Side-chain replacements in a minibinder against a Nitrospirota PilZ domain-containing protein

A loop proline, lying against tyrosines from two binder helices, was the most distinctive residue of the site on this target, a PilZ domain-containing protein from Nitrospirota. The rest of the site spread over neighbouring strands and loops. All structures and changes in binding were predicted by computation, and none was confirmed experimentally.

Target sequence: MMPPEQDDEKELQSRGRPRVPVDYPVRFTGEDGGSGRGVVRNLTLAGGEVESRIQLPIQARVRLQVQPPGARPPIIIALAIVRWKQGDRFGIEFVRFEGRAKDHLKDMLNQREGSHED

Starting sequence of the 91-residue binder: SEEEETEEELERNLRDAREFREYIDDNLRFLKSLYKKGVSLKNVKDVFNDFLESIEEYVEQQKPKLRRLLLKTLNYFRREFKKWYEEIEAQ

This is the structural model for those sequences.
């Protein structure tokens, strides 16, 4: 049984948010106009993991369009940066959102509140 | 089934249509920004066609009442890109 004080210590030691498991289609477009598609496998407000056959170099700067389920249009991350890659997966940090995209992503992740527990 | 549309469903459709217009405007701005960053006009058109194909699929998947609203904005997307493209070609 963990005491309540541990939440404060855990927060100081763990700055990352739990990643929400998803399987959302994503399109990415580079600054040179090159494009590709993949599937986002997990998300937070700060980033995610993308599975794709298209290889992106580390530090690649891309615009993302993440397609949530339902009737909502894709969520646009105006600037994201590839931080690591392994096989067909790469990790992306979200740097800048366009318009209300961050709020839309937050709403989507909140509606999936139980997903990361599974 | 049109007789079964609730006030809540109408409100959702109107919200989704507003978000779709924002999405389309963001895509138009992005396409124009590629050109300003030095991407060839031909390659920008290729990106537009790729976006258009995905957007057409999205619109086609929506229920009839929402789809009708989205079609107006989809046509706006086509028209605005064509106008911009021709304006650039004339320079």
């Amino acid at each position: 049984m963990m005491p309540p004080e541990q939440d404060d210590e855990k927060e100081l030691q763990s700055r990352g948010r739990p990643r929400v498991p998803v399987d959302y289609p994503v399109r990415f477009t580079g600054e040179d106009g090159g494009s590709g598609r993949g599937v986002v496998r997990n998300l937070t407000l700060a980033g995610g993991e993308v599975e794709s056959r298209i290889q992106l170099p580390i530090q690649a700067r891309v615009r993302l369009q993440v397609q949530p389920p339902g009737a909502r249009p894709p969520i646009i991350i105006a600037l994201a940066i590839v931080r690591w890659k392994q096989g067909d997966r790469f990790g992306i940090e979200f740097v800048r959102f366009e318009g209300r995209a961050k709020d839309h992503l937050k709403d989507m992740l909140n509606q999936r509140e139980g997903s990361h527990e599974d | 089934s049109e007789e079964e549309e609730t006030e809540e469903e109408l409100e959702r459709n109107l919200r989704d249509a507003r978000e779709f217009r924002e999405y389309i405007d963001d895509n138009l701005r992005f396409l124009k920004s590629l050109y300003k960053k030095g991407v060839s006009l031909k390659n920008v058109k290729d990106v537009f066609n790729d976006f258009l194909e995905s957007i057409e699929e999205y619109v086609e998947q929506q229920k009839p009442k929402l789809r009708r609203l989205l079609l107006k904005t989809l046509n706006y997307f086509r028209r605005e890109f064509k106008k911009w493209y021709e304006e650039i070609e004339a320079q």

The proline was target P73, and the tyrosines were binder Y23 in helix 1 and Y58 in helix 2. Helix 1 also met target T29, R63, Q65, I76 and E98 on the strands, while helix 2 reached target R27, G33 and R37. Each variant was made from, and compared with, the best design up to that point, termed the parent sequence.

Once D26N was made in helix 1, the predicted interaction with the target was greatly strengthened. The aspartate had rested against target I76 and E98, close to the negative charge of the latter. Asparagine still touched E98, so removal of charge repulsion was the likely cause. The replacement was carried forward.

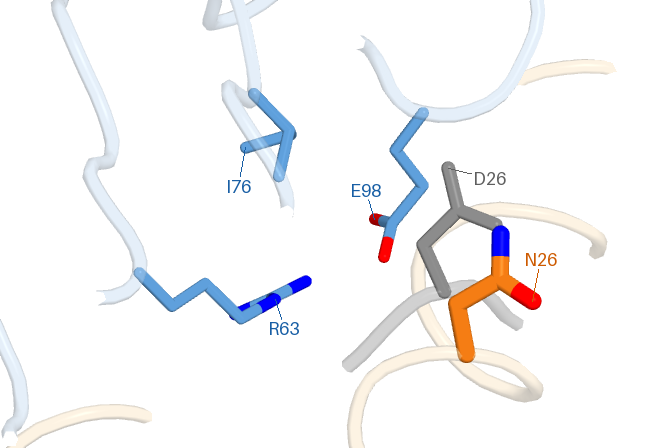
D26N is shown near target R63, I76 and E98, with the old side chain in gray, the new one in orange and target residues in blue. The close-ups each come from a single predicted structure, whose polar contacts are dashed; the text goes by what most predictions agree on, which may be fewer bonds.

The modelled interaction between the target and the V47A/S54D variant suffered severely, and no reliable bound arrangement emerged. In helix 2 of the parent sequence, V47 had touched target T29, while S54 lay against target R27 and hydrogen-bonded to target Q65. Lost packing or a poorly accommodated charge could have been responsible. Neither replacement was kept.

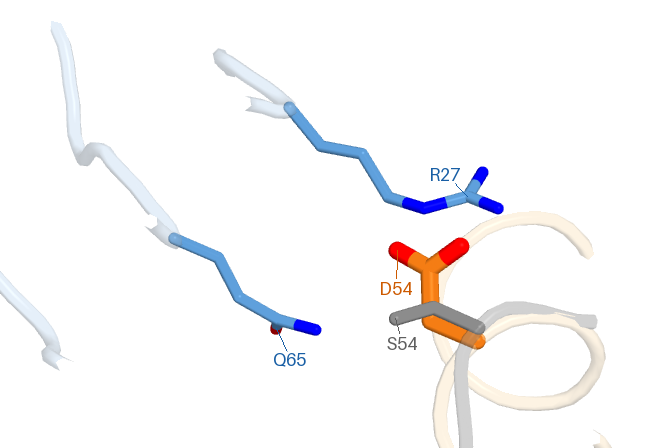
S54D is shown beside target R27 and Q65, with the variant superimposed on the parent pose.

According to the structural model, F30R greatly decreased binding, and the binder could no longer be placed with confidence. This helix 1 phenylalanine had lain across target T29 and R63. Arginine presumably sacrificed the aromatic packing and brought a positive charge toward R63. F30 was retained.

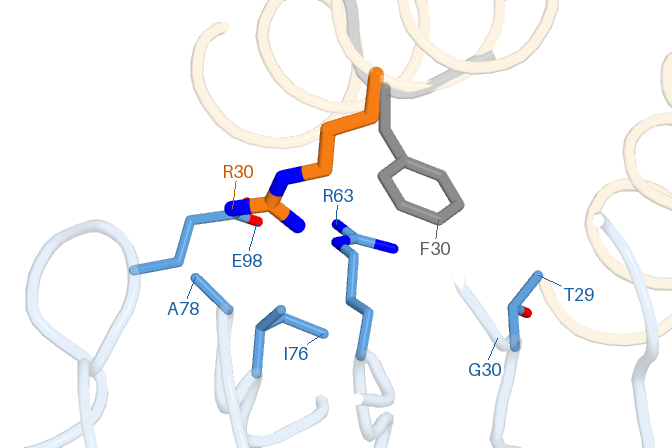
F30R is overlaid on the parent pose among target residues including T29, R63 and I76.

Once N26M and D46R were introduced, the predicted interaction was strengthened. Methionine kept the contact with target E98 and added one with the nonpolar target I76. In helix 2, where D46 had lacked a steady partner, arginine hydrogen-bonded to the backbone of target G33. Elsewhere, binder R29 gained a salt bridge to target E98, and binder D50 lost its bridges to target R27 and R37. Either replacement may have supplied the gain, and both entered the parent sequence.

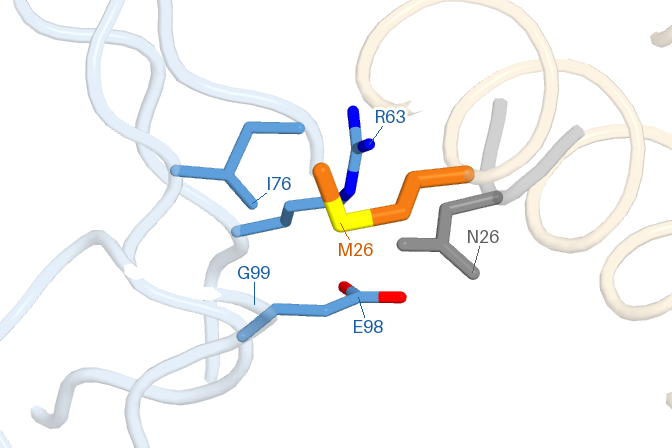
N26M is shown with target R63, I76, E98 and G99.

The computed interaction between the target and the D16I variant benefited. The helix 1 aspartate had made no persistent contact, whereas isoleucine rested on target A71, probably extending the nonpolar cover over that loop. This variant became the parent sequence.

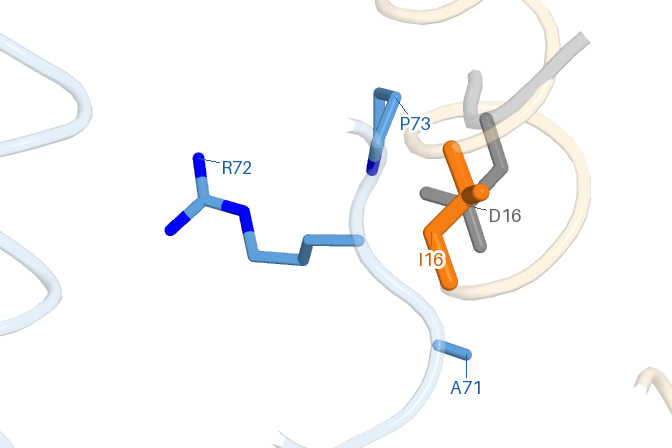
D16I is shown next to target A71, R72 and P73.

According to the model, the loop replacements V39H and Q62F together greatly decreased binding. Histidine kept the valine's contact with target D32 and added a hydrogen bond to the backbone of target E31, while phenylalanine touched target A71 as glutamine had. However, binder V47 left target G33, and binder S54 lost its hydrogen bond to target R27, suggesting that helix 2 sat less well. The pair was discarded.

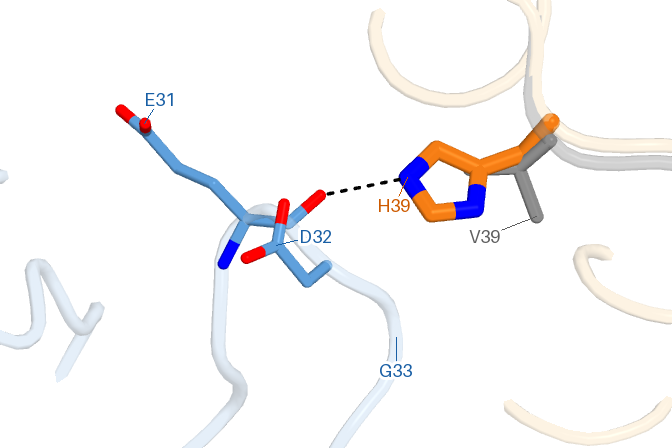
V39H is shown with target E31, D32 and G33.

Once F30W and Y58F were made, the predicted interaction was badly undermined. Tryptophan met target T29 and R63 as phenylalanine had. Without its hydroxyl, binder residue 58 lost a hydrogen bond to the backbone of target A71, and it also exchanged contact with target P73 for Q67. A looser hold on the loop or the bulk of tryptophan could each explain the result, and neither replacement was adopted.

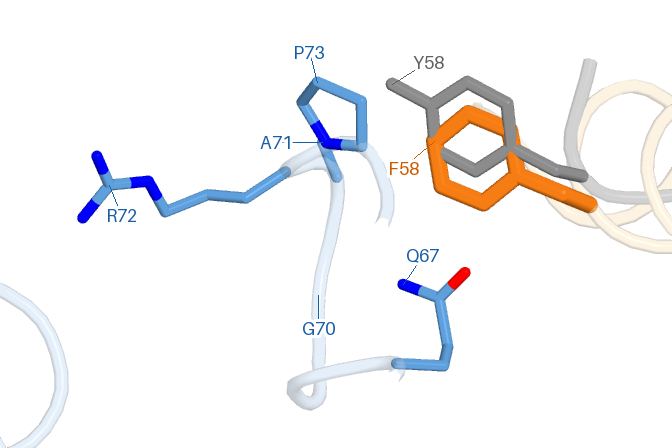
Y58F is shown among target Q67, G70, A71, R72 and P73.

The modelled interaction between the target and the N27V/Y58P variant suffered heavily, leaving no dependable binding geometry. Valine could not reproduce the hydrogen bond from binder N27 to target R63. Proline removed the ring that had covered target A71, R72 and P73, and may also have distorted helix 2. These effects could not be separated, and the parent sequence stood.

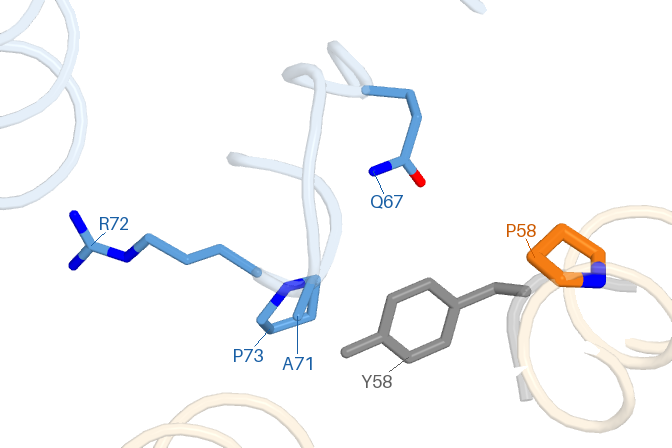
Y58P is superimposed on the parent pose near target Q67, A71, R72 and P73.

In the structural model, I16D combined with E19Y sharply decreased binding. Binder residue 16 moved from target A71 to P73. Tyrosine at position 19 still touched target P73 and H104 but lacked the glutamate's salt bridge to target R72, and binder Y23 lost contact with P73. Reversing the favorable D16I probably contributed, although the tyrosine's share was unknown. Both replacements were dropped.

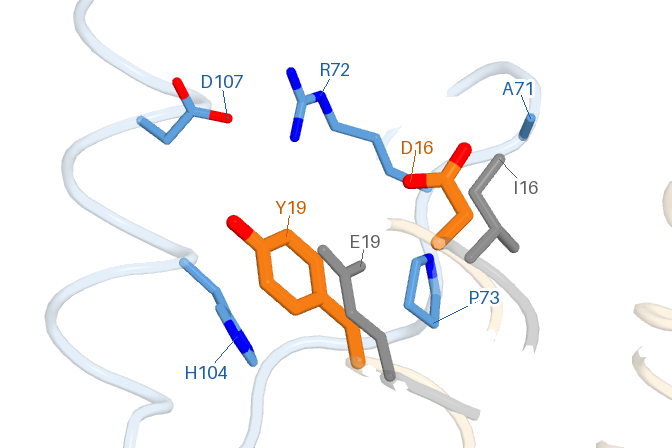
I16D and E19Y are shown with target A71, R72, P73, H104 and D107.

Once F51D was made in helix 2, the predicted interaction remained about as in the parent sequence. Phenylalanine had only grazed target T29, R63 and Q65, whereas aspartate formed a salt bridge with target R27 and a hydrogen bond with Q65. The cost of stripping water from the carboxylate may have offset these bonds. F51 stayed.

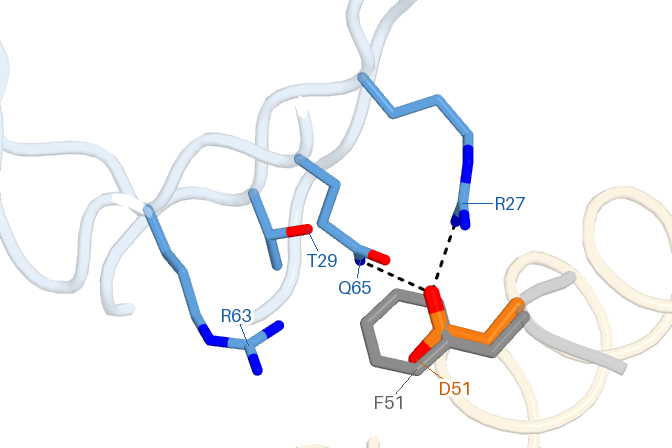
F51D is shown facing target R27, T29, R63 and Q65.

The computed interaction between the target and the V47Q variant suffered. Valine had sat against target G33, but the longer, polar glutamine merely brushed target T29, G33 and S35. A compact nonpolar side chain appeared to suit this surface better, and V47 was kept.

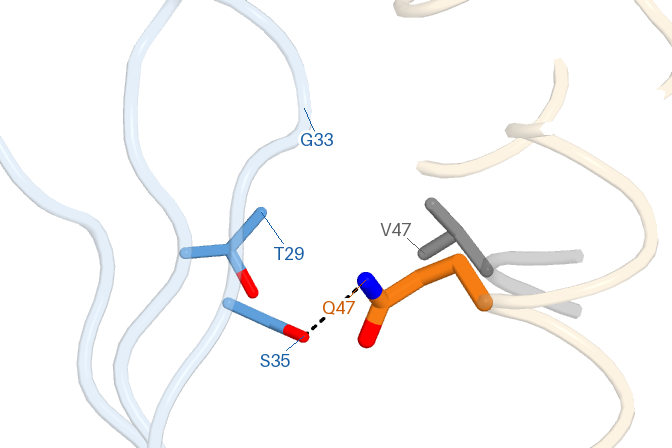
V47Q is shown near target T29, G33 and S35.

According to the model, Y58P alone greatly decreased binding. Proline made only glancing contact with target Q67, giving up the tyrosine's packing on target A71, R72 and P73 and its hydrogen bond to the A71 backbone. Binder S54 also lost its hydrogen bond to target R27. Both the missing side chain and strain in helix 2 were plausible causes, and Y58 was retained.

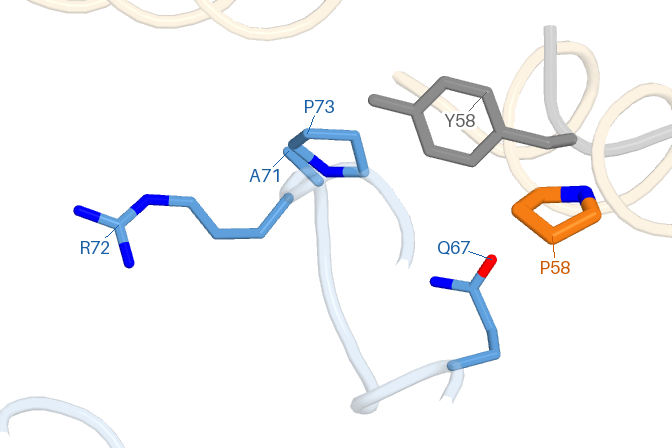
Y58P is shown with target Q67, A71, R72 and P73.

Once R18A was made in helix 1, the predicted interaction was essentially preserved. Arginine had stood near the like-charged target R100, and alanine had no lasting contact. Any repulsion between these flexible side chains was probably mild. The parent sequence was left unchanged.

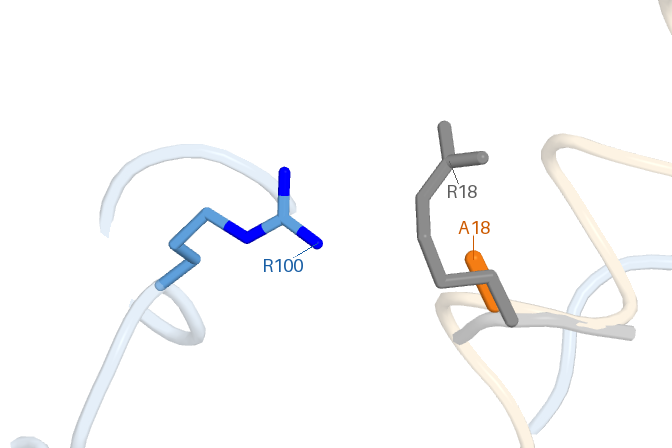
R18A is shown opposite target R100.

The modelled interaction between the target and the E22T variant was largely unaffected. The helix 1 glutamate had formed a salt bridge with target R100, while threonine found no steady partner. The bridge apparently added little, as is common for ion pairs exposed to water. E22T was not carried forward.

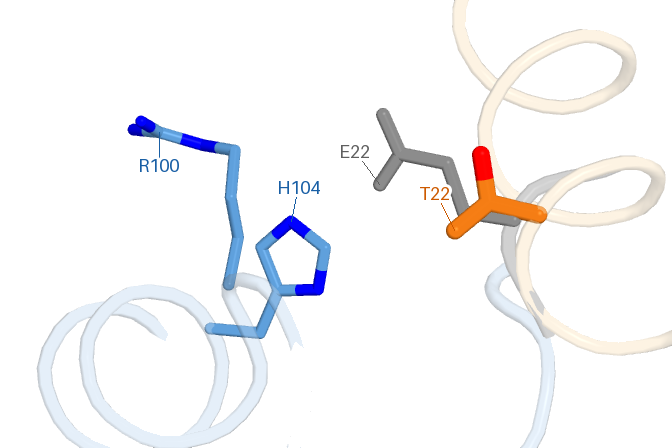
E22T is shown near target R100 and H104.

According to the structural model, E19I left binding about the same. Isoleucine lost the salt bridge to target R72 but stayed against target P73 and H104. Either the bridge was dispensable or new contacts, such as binder I16 with target P73, compensated for it. Its loss alone was therefore unlikely to explain the I16D/E19Y result. E19 remained in the parent sequence.

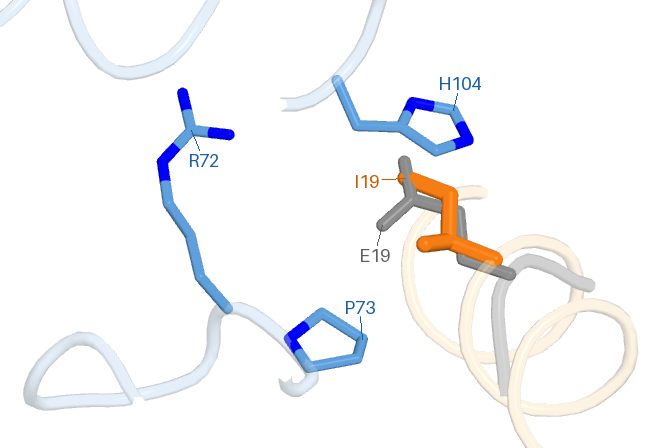
E19I is shown with target R72, P73 and H104.

Once M26Y and S54F were made, the predicted interaction was strengthened. Tyrosine lay against target E98 and G99, where methionine had touched I76 and E98. Serine had contacted only target R27; phenylalanine gave up the hydrogen bond there but spread over target P25, V26, R27, Q65, Q67 and P74. Filling this space between strands and loop was a plausible source of the gain, although neither replacement was tested alone. Both were adopted.

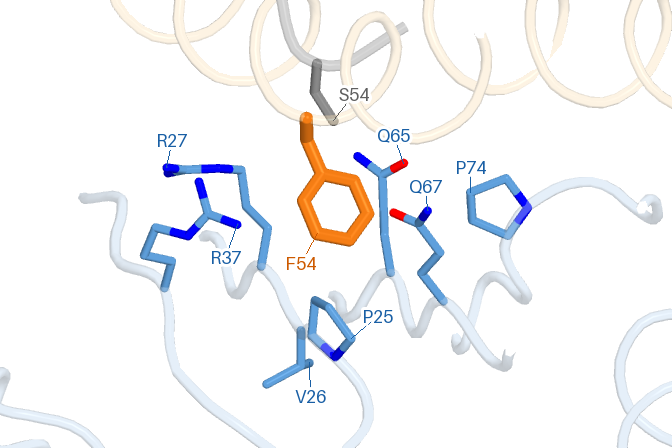
S54F is shown among target P25, V26, R27, R37, Q65, Q67 and P74.

This variant was the best overall and was predicted to bind far better than the starting design, from which it differed by D16I, D26Y, D46R and S54F. Its interface was modelled with confidence.

Final sequence: SEEEETEEELERNLRIAREFREYIDYNLRFLKSLYKKGVSLKNVKRVFNDFLEFIEEYVEQQKPKLRRLLLKTLNYFRREFKKWYEEIEAQ

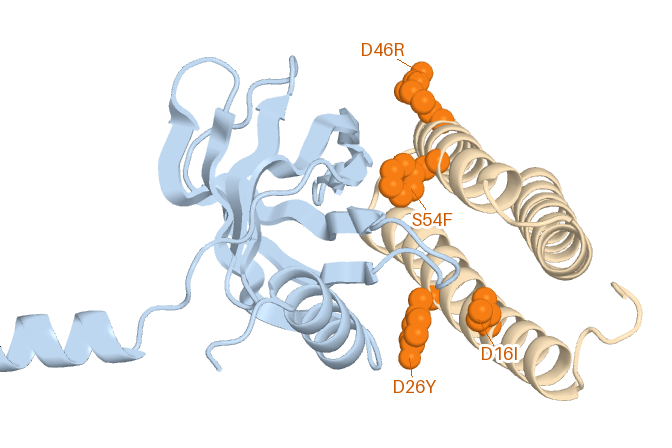
The final complex is shown with the target in pale blue, the binder in pale orange and side chains that differ from the start as orange spheres.

At the target loop spanning A71 to P74, the predictions favored nonpolar and aromatic cover: isoleucine at binder position 16, and at 58 a tyrosine that both packed on the loop and hydrogen-bonded to its backbone. Binder Y23 linked this loop to target Q65 and I76 but was never varied. Across the strands and adjoining loop, they favored phenylalanine at binder position 30 against target T29 and R63, a compact valine at 47 against target G33, and an uncharged residue at 26 beside target E98. Binder F54, with its broad packing, and N27, hydrogen-bonded to target R63 and Q65, were supported only by paired replacements, as was R46, which had no steady contact in the final model.

The predictions disfavored aspartate at binder positions 16 and 26, arginine at 30, glutamine at 47 and proline at 58. Single replacements that altered charge pairing at 18, 19, 22 or 51 made little difference. Apart from keeping negative charge away from target E98, predicted binding appeared to depend more on well-fitted packing than on additional salt bridges.